# Shaping a helical minibinder against a CPXCG motif protein

The starting design is a 91-residue minibinder that rests its third and fourth helices on the strands and loops of the target, a bacterial CPXCG motif-containing cysteine-rich protein.

Target: MRRFMDGEYDDGMLDIPINCIHCGNEFEIEVEALDGLITLEECCSACMRQNLITYEIKDYAIVRLEVSDPDGDY

Starting design: SLYEEAKKKIDMFVKILKDNYGFDEELLKKFAEAYDKDLEEAYEYHKEIAKIIAERGIKDEIIKELFGYISKALRRLIIKEEREKRKKLNQ

Here is the predicted structure of the unmutated complex.
């Protein structure tokens, strides 16, 4: 008999609130709650400009969150 | 289904950008075709289109609403695909 059917198949998602680095608009992104350091790009819902989002998940919690401009490397 | 509803939004989104804003038909076609084949590729085209919308300063609220729906749908569909792949690899 299988003792363990983890719930990560059903609802392993987290909502991360982001403040757009360009216009300050607050929007959310939905991500998998998998441990690790992830970098992704997402467009602001208001200004459509790209945000580079780096976050780290540990034990179903966001332990690190940084937002930067993917094109602002100067 | 989320896939079918998002397809309707993509068709509307593409048509408005083409007809009202003169977007490159080839880019819009590649986006729509990618949605049927490779959701990750479609997501990359979607971001490329957003960059152009921002560069041109388009303020159309209908475009923004469609974009937001499509973006959320693509992320959810991609995550669903990745979960199914992981399940198969772990069999």
């Amino acid at each position: 008999m299988r003792r363990f059917m983890d719930g990560e198949y059903d609802d392993g998602m987290l909502d991360i609130p982001i403040n757009c680095i360009h216009c300050g608009n607050e929007f959310e992104i939905e991500v998998e709650a998998l441990d690790g350091l992830i970098t992704l790009e997402e467009c602001c819902s208001a200004c459509m400009r790209q945000n580079l989002i780096t976050y780290e998940i540990k034990d179903y919690a966001i332990v690190r969150l940084e937002v930067s401009d993917p094109d602002g490397d100067y | 289904s989320l896939y079918e509803e998002a397809k309707k939004k993509i068709d509307m989104f593409v048509k408005i950008l083409k007809d009202n804003y003169g977007f490159d038909e080839e880019l819009l076609k590649k986006f729509a075709e990618a949605y049927d084949k490779d959701l990750e590729e479609a997501y990359e085209y979607h971001k490329e289109i957003a960059k152009i919308i921002a560069e041109r300063g388009i303020k159309d609220e209908i475009i923004k609403e469609l974009f937001g729906y499509i973006s959320k749908a693509l992320r959810r569909l991609i995550i669903k695909e990745e979960r199914e792949k992981r399940k198969k690899l772990n069999q």

The binder's Ala50, Ile53, Ala54 and Phe67 gather around the target's Cys43 and Met48. Its Tyr43 and Ser71 hydrogen-bond to target Glu42, while arginines along helix 4 reach target Glu30 and Glu32.

Every structure and binding effect here comes from a prediction model rather than a laboratory test. Each trial is compared with the parent sequence, the best design so far.

## Trial 1

Q: Would K51Y + F67L tighten or loosen the grip on the target?

A: Loosen it, the model predicts. On helix 3, Tyr51 loses lysine's faint contact with target Asp71. On helix 4, Leu67 still meets target Cys43 and Met48, but may cover them less fully than an aromatic ring. Neither substitution is kept.

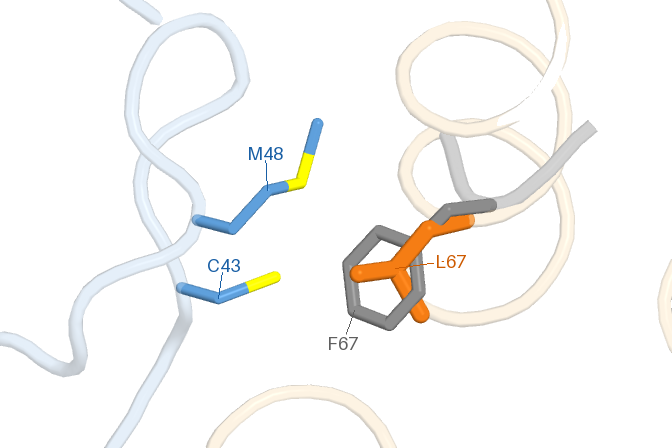
F67L beside target Cys43 and Met48, with the old side chain gray, the new one orange and target residues blue. Throughout, dashed lines are the polar contacts of just the one model drawn; the text counts only contacts that most of the models share.

## Trial 2

Q: Does Y35F damage binding to the target?

A: It doesn't; predicted binding is about stable. Neither ring at this helix 2 position keeps in touch with the target, so the hydroxyl seems to matter little. The parent sequence stays.

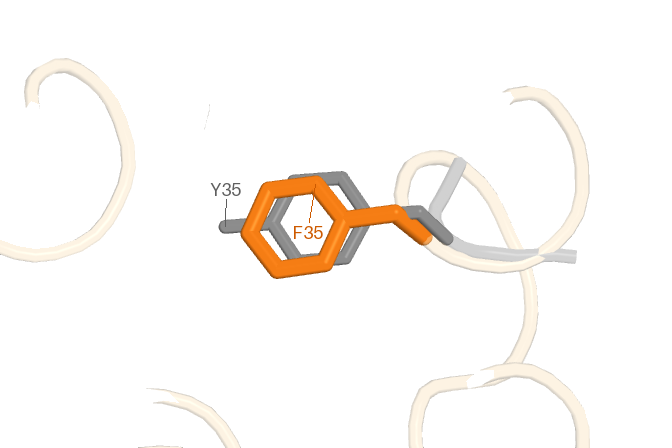
Y35F, with no target residue near enough to draw.

## Trial 3

Q: Does K47Y + R83W make this a weaker binder?

A: Yes, weaker in the prediction, and the variant cannot be placed reliably. The binder's Lys47 had a backbone hydrogen bond with target Gln50, while its Arg83 bonded to target Gly12's backbone and formed a salt bridge with Glu32. Tryptophan cannot replace that charge pairing, a possible cause. Both are dropped.

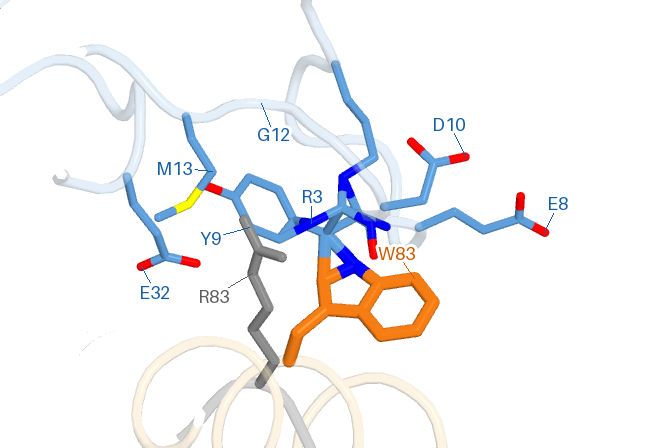
R83W near target Gly12, Met13 and Glu32.

## Trial 4

Q: Would A54K + K64M tighten or loosen the grip?

A: Loosen it greatly, by prediction, leaving the binding position uncertain. The binder's Ala54 lay against target Met48 and Arg49, and its Lys64 hydrogen-bonded to target Ala46's backbone. Methionine lacks lysine's donor group, though this trial cannot separate the substitutions. The pair is discarded.

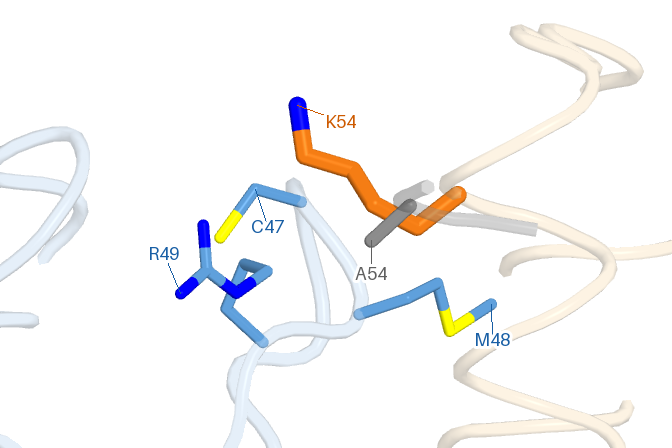
A54K near target Cys47, Met48 and Arg49.

## Trial 5

Q: Does S71A + R83N damage binding?

A: It does; computed binding suffers heavily, and no dependable arrangement emerges. Ala71 lacks the hydroxyl that bonded to target Glu42, and Asn83 lacks the length and charge that suited target Glu32. Either loss could matter, and neither substitution stays.

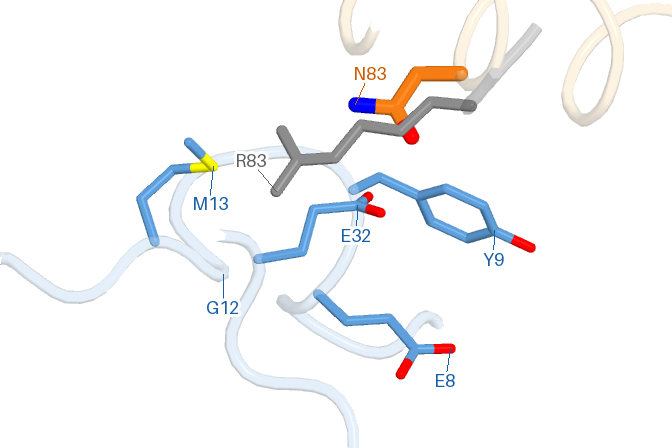
R83N, laid onto the earlier design's pose, near target Gly12, Met13 and Glu32.

## Trial 6

Q: Does I53E make this a weaker binder?

A: Yes, it is predicted to be weaker, with its placement in doubt. The binder's Ile53, on helix 3, nestled against target Met48. Glutamate probably makes a poor partner for that greasy side chain, so isoleucine remains.

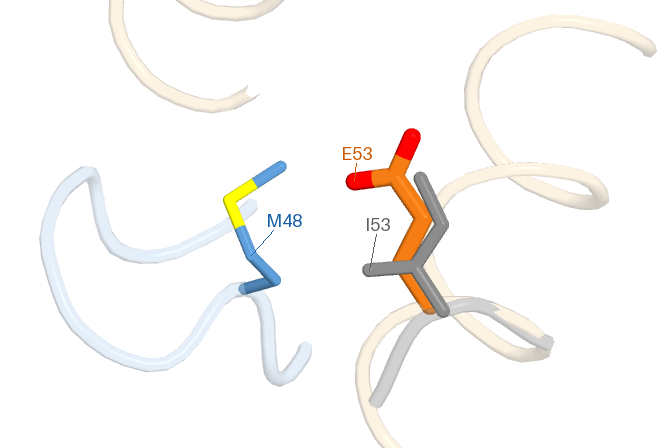
I53E beside target Met48.

## Trial 7

Q: Would A50L + R75L tighten or loosen the grip?

A: Loosen it sharply, says the model, which finds no convincing fit. The binder's Ala50 touched target Cys43, and its Arg75 hydrogen-bonded to target Glu30's backbone. Leucine might crowd the first site and cannot supply that side-chain bond at the second. Both are set aside.

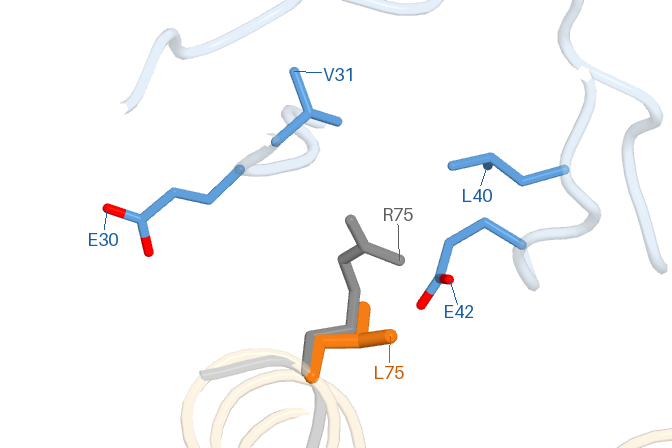
R75L, laid onto the earlier design's pose, near target Glu30, Leu40 and Glu42.

## Trial 8

Q: Does Y43K damage binding?

A: It doesn't; predicted binding improves. On helix 3, tyrosine's hydrogen bond to target Glu42 becomes a salt bridge from lysine. The binder's Lys47 also pairs with target Glu41 and its Arg75 meets target Leu40, although its Ala50 leaves target Cys43. Positive charge appears to suit these neighbouring glutamates. Y43K enters the parent sequence.

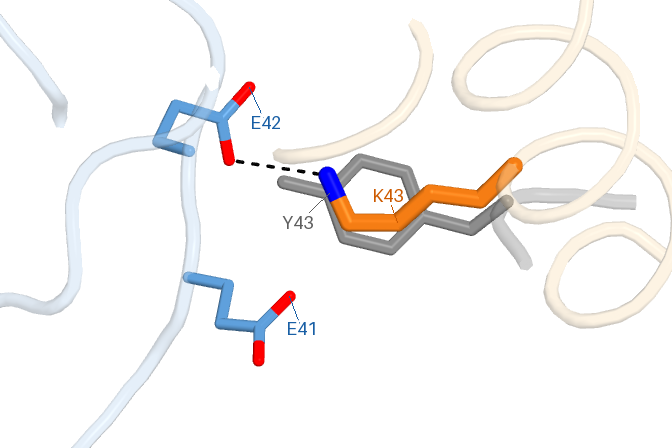
Y43K beside target Glu41 and Glu42.

## Trial 9

Q: Does I63V + R86G make this a weaker binder?

A: Yes, much weaker in the model. Binder position 63 only grazes target Met48 either way, but Gly86 gives up arginine's salt bridge with target Glu32. The binder's Arg75 and Ile79 also slip from target Leu40 and Val31, respectively. The lost bridge is a likely contributor, and glycine may loosen helix 4. Neither is kept.

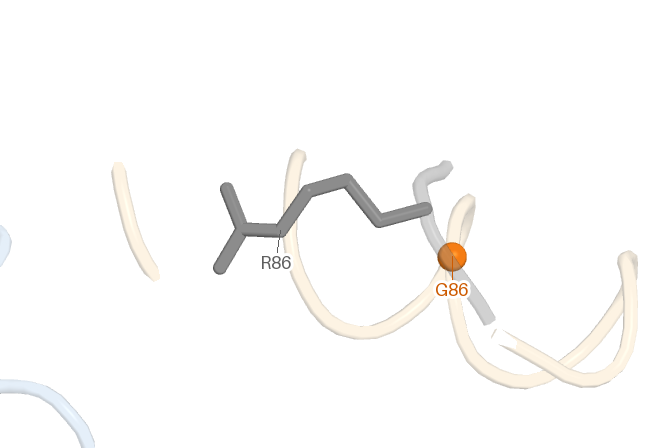
R86G, with the old binder laid onto the new pose and no target residue near enough to draw.

## Trial 10

Q: Would R76Q tighten or loosen the grip?

A: Loosen it considerably, the prediction says. The binder's Arg76, on helix 4, formed salt bridges with target Asp10 and Glu30. Glutamine manages a hydrogen bond to Glu30, suggesting that polarity alone is insufficient here and the charge matters. Arginine stays.

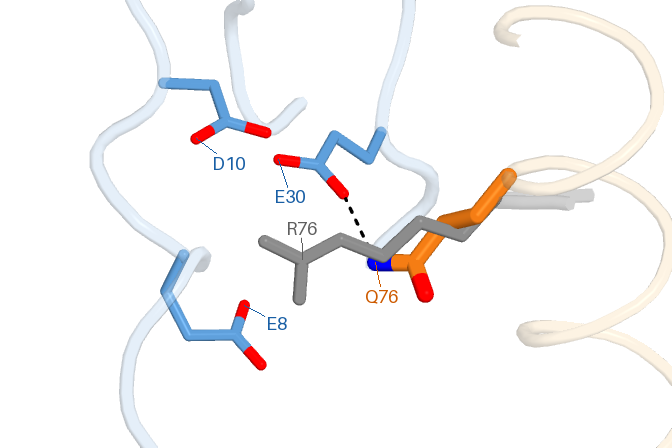
R76Q near target Glu8, Asp10 and Glu30.

## Trial 11

Q: Does K43Q + R86K damage binding?

A: It does; modelled binding suffers badly. Gln43 loses the salt bridge to target Glu42, and the binder's Lys47 lets go of target Glu41 and Gln50. Lys86, though still positive, no longer holds target Glu32, perhaps for want of arginine's reach. Both are rejected.

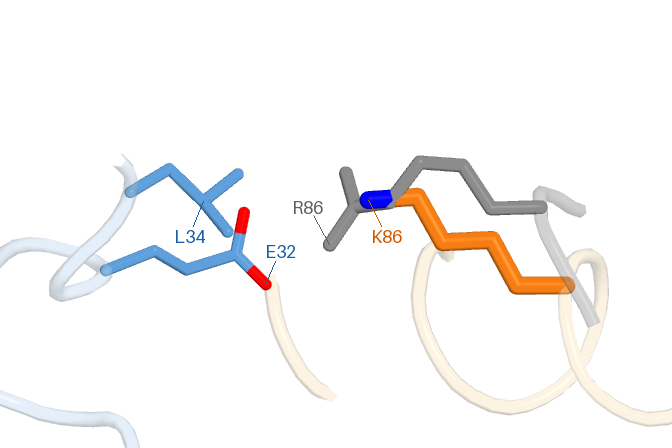
R86K near target Glu32 and Leu34.

## Trial 12

Q: Does A54E make this a weaker binder?

A: No, predicted binding is essentially unchanged. Glu54 keeps alanine's contact with target Met48 and adds a salt bridge to target Arg49, while the binder's Arg76 pairs with target Asp11. The contacts don't explain why no gain follows. The parent sequence stands.

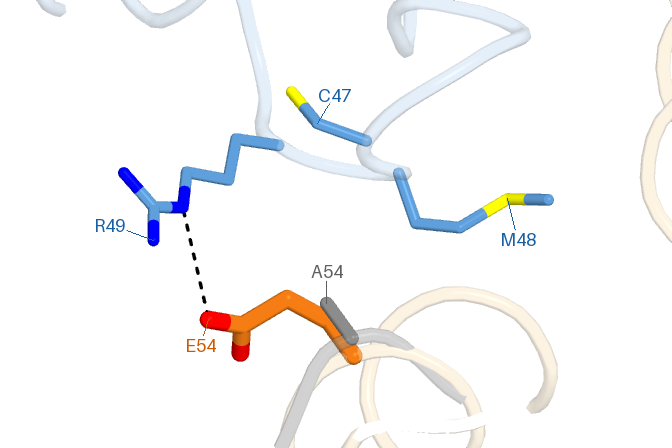
A54E near target Cys47, Met48 and Arg49.

## Trial 13

Q: Would R75K + I79R tighten or loosen the grip?

A: Loosen it severely, by computation, with no trustworthy placement. The binder's Arg75 lay along target Glu30 and Leu40 and paired with Glu42, while its Ile79 sat against target Met13, Val31 and Glu32. Lysine may not reproduce arginine's broad contact, and a charge at 79 may suit that partly greasy patch poorly. The pair is dropped.

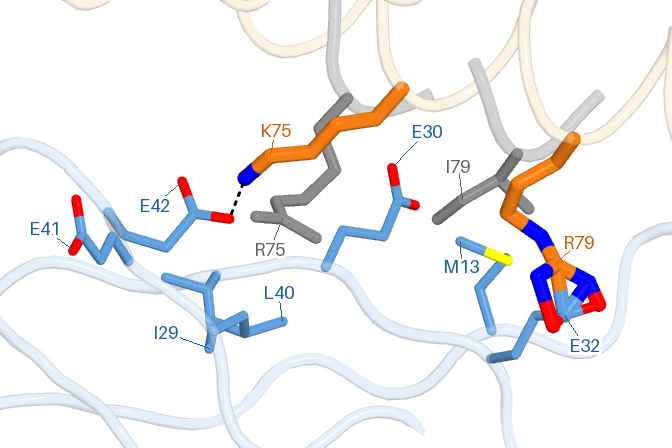
R75K + I79R near target Met13, Glu30, Glu32, Leu40 and Glu42.

## Trial 14

Q: Does K47M + R75S damage binding?

A: It does; binding is expected to suffer. Met47 touches target Glu41, Cys43 and Gln50 but forfeits the Glu41 salt bridge. Little Ser75 only brushes target Glu30 and Glu42. A new bridge from binder Lys72 to target Glu28 apparently cannot make up for the losses. Neither substitution is retained.

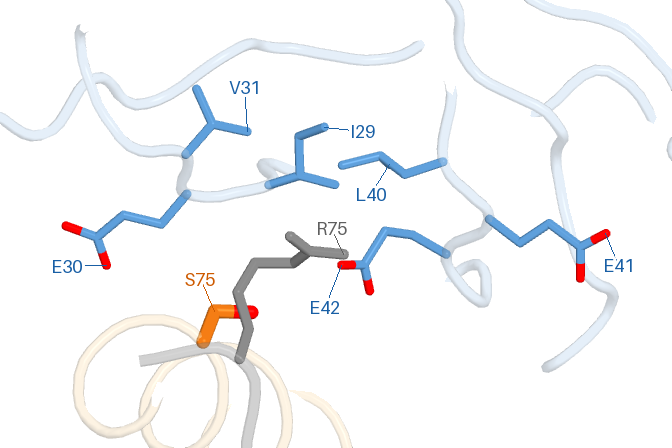
R75S near target Glu30, Leu40 and Glu42.

## Trial 15

Q: Does I53R + R75L make this a weaker binder?

A: Yes, far weaker as modelled, and its position on the target is unresolved. Arg53 brings charge to where isoleucine met target Met48, while Leu75 removes the charge that paired with target Glu42. Both plausibly mismatch their surroundings, and both are discarded.

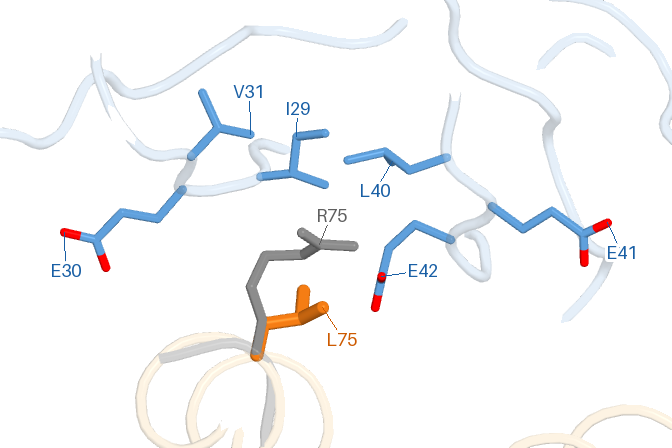
R75L, laid onto the earlier design's pose, near target Glu30, Leu40 and Glu42.

## Trial 16

Q: Would F31Y + A54K tighten or loosen the grip?

A: Tighten it, the model predicts. Binder position 31, on helix 2, makes no lasting target contact with either ring. Lys54 lies against target Arg49 as well as Met48, perhaps using its hydrocarbon stem, and the binder's Phe67 gains target Ser45. Credit cannot be divided, but lysine's acceptance here casts suspicion on K64M in trial 4. Both substitutions join the parent sequence.

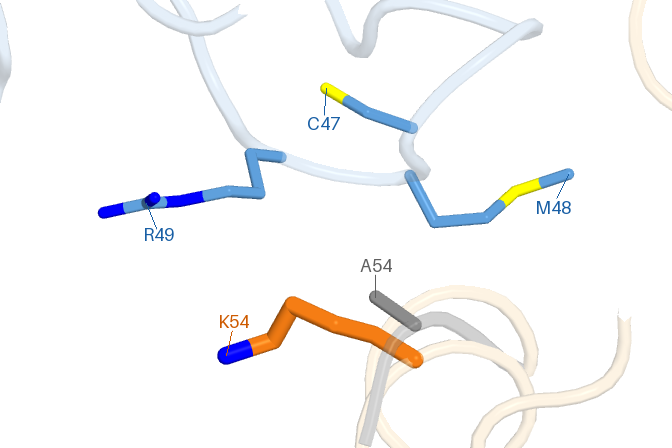
A54K beside target Cys47, Met48 and Arg49.

## Trial 17

Q: Does I62R + K80L damage binding?

A: It doesn't; computed binding improves. Neither helix 4 position holds the target consistently, before or after, so the contacts leave the gain unexplained. Both substitutions are carried forward.

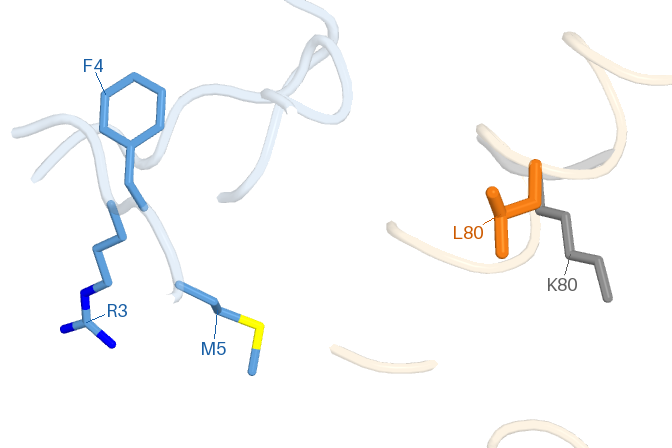
K80L near target Arg3, Phe4 and Met5.

## What this target wants

The best design carries F31Y + Y43K + A54K + I62R + K80L. It is predicted to bind far better than the start, with a confidently modelled interface.

Final design: SLYEEAKKKIDMFVKILKDNYGFDEELLKKYAEAYDKDLEEAKEYHKEIAKIIKERGIKDERIKELFGYISKALRRLIILEEREKRKKLNQ

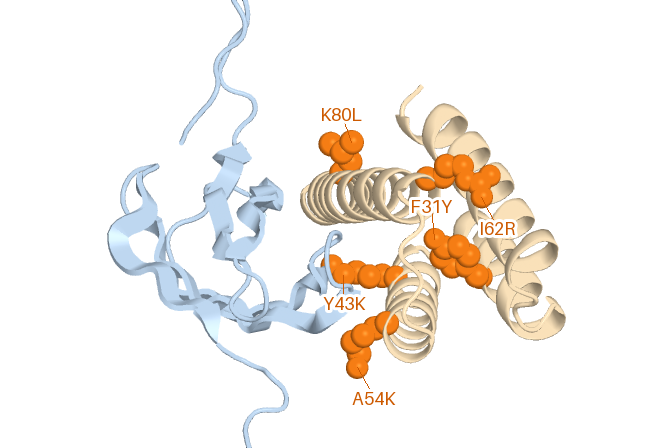
The whole final complex, with the target pale blue, the binder pale orange and side chains that differ from the start as orange spheres.

The predictions favor positive side chains along the target's acidic strands. The binder's Lys43 and Arg75 pair with target Glu42, Lys47 with Glu41, Arg76 with Asp11 and Glu30, and Arg83 and Arg86 with Glu32. Single substitutions support positive charge at binder positions 43 and 76; evidence for the others comes from paired changes.

They also favor hydrophobic cover: binder Ile53 and Phe67 against target Met48, and binder Ile79 against target Met13 and Val31. Binder Lys64 supplies a hydrogen bond to target Ala46's backbone, while binder position 54 accommodates alanine, glutamate or lysine.

On these predictions, avoid charge at binder positions 53 and 79, and avoid replacing the interface arginines of helix 4. Even lysine, tried at 75 and 86 alongside other substitutions, appears only in designs modelled as much weaker.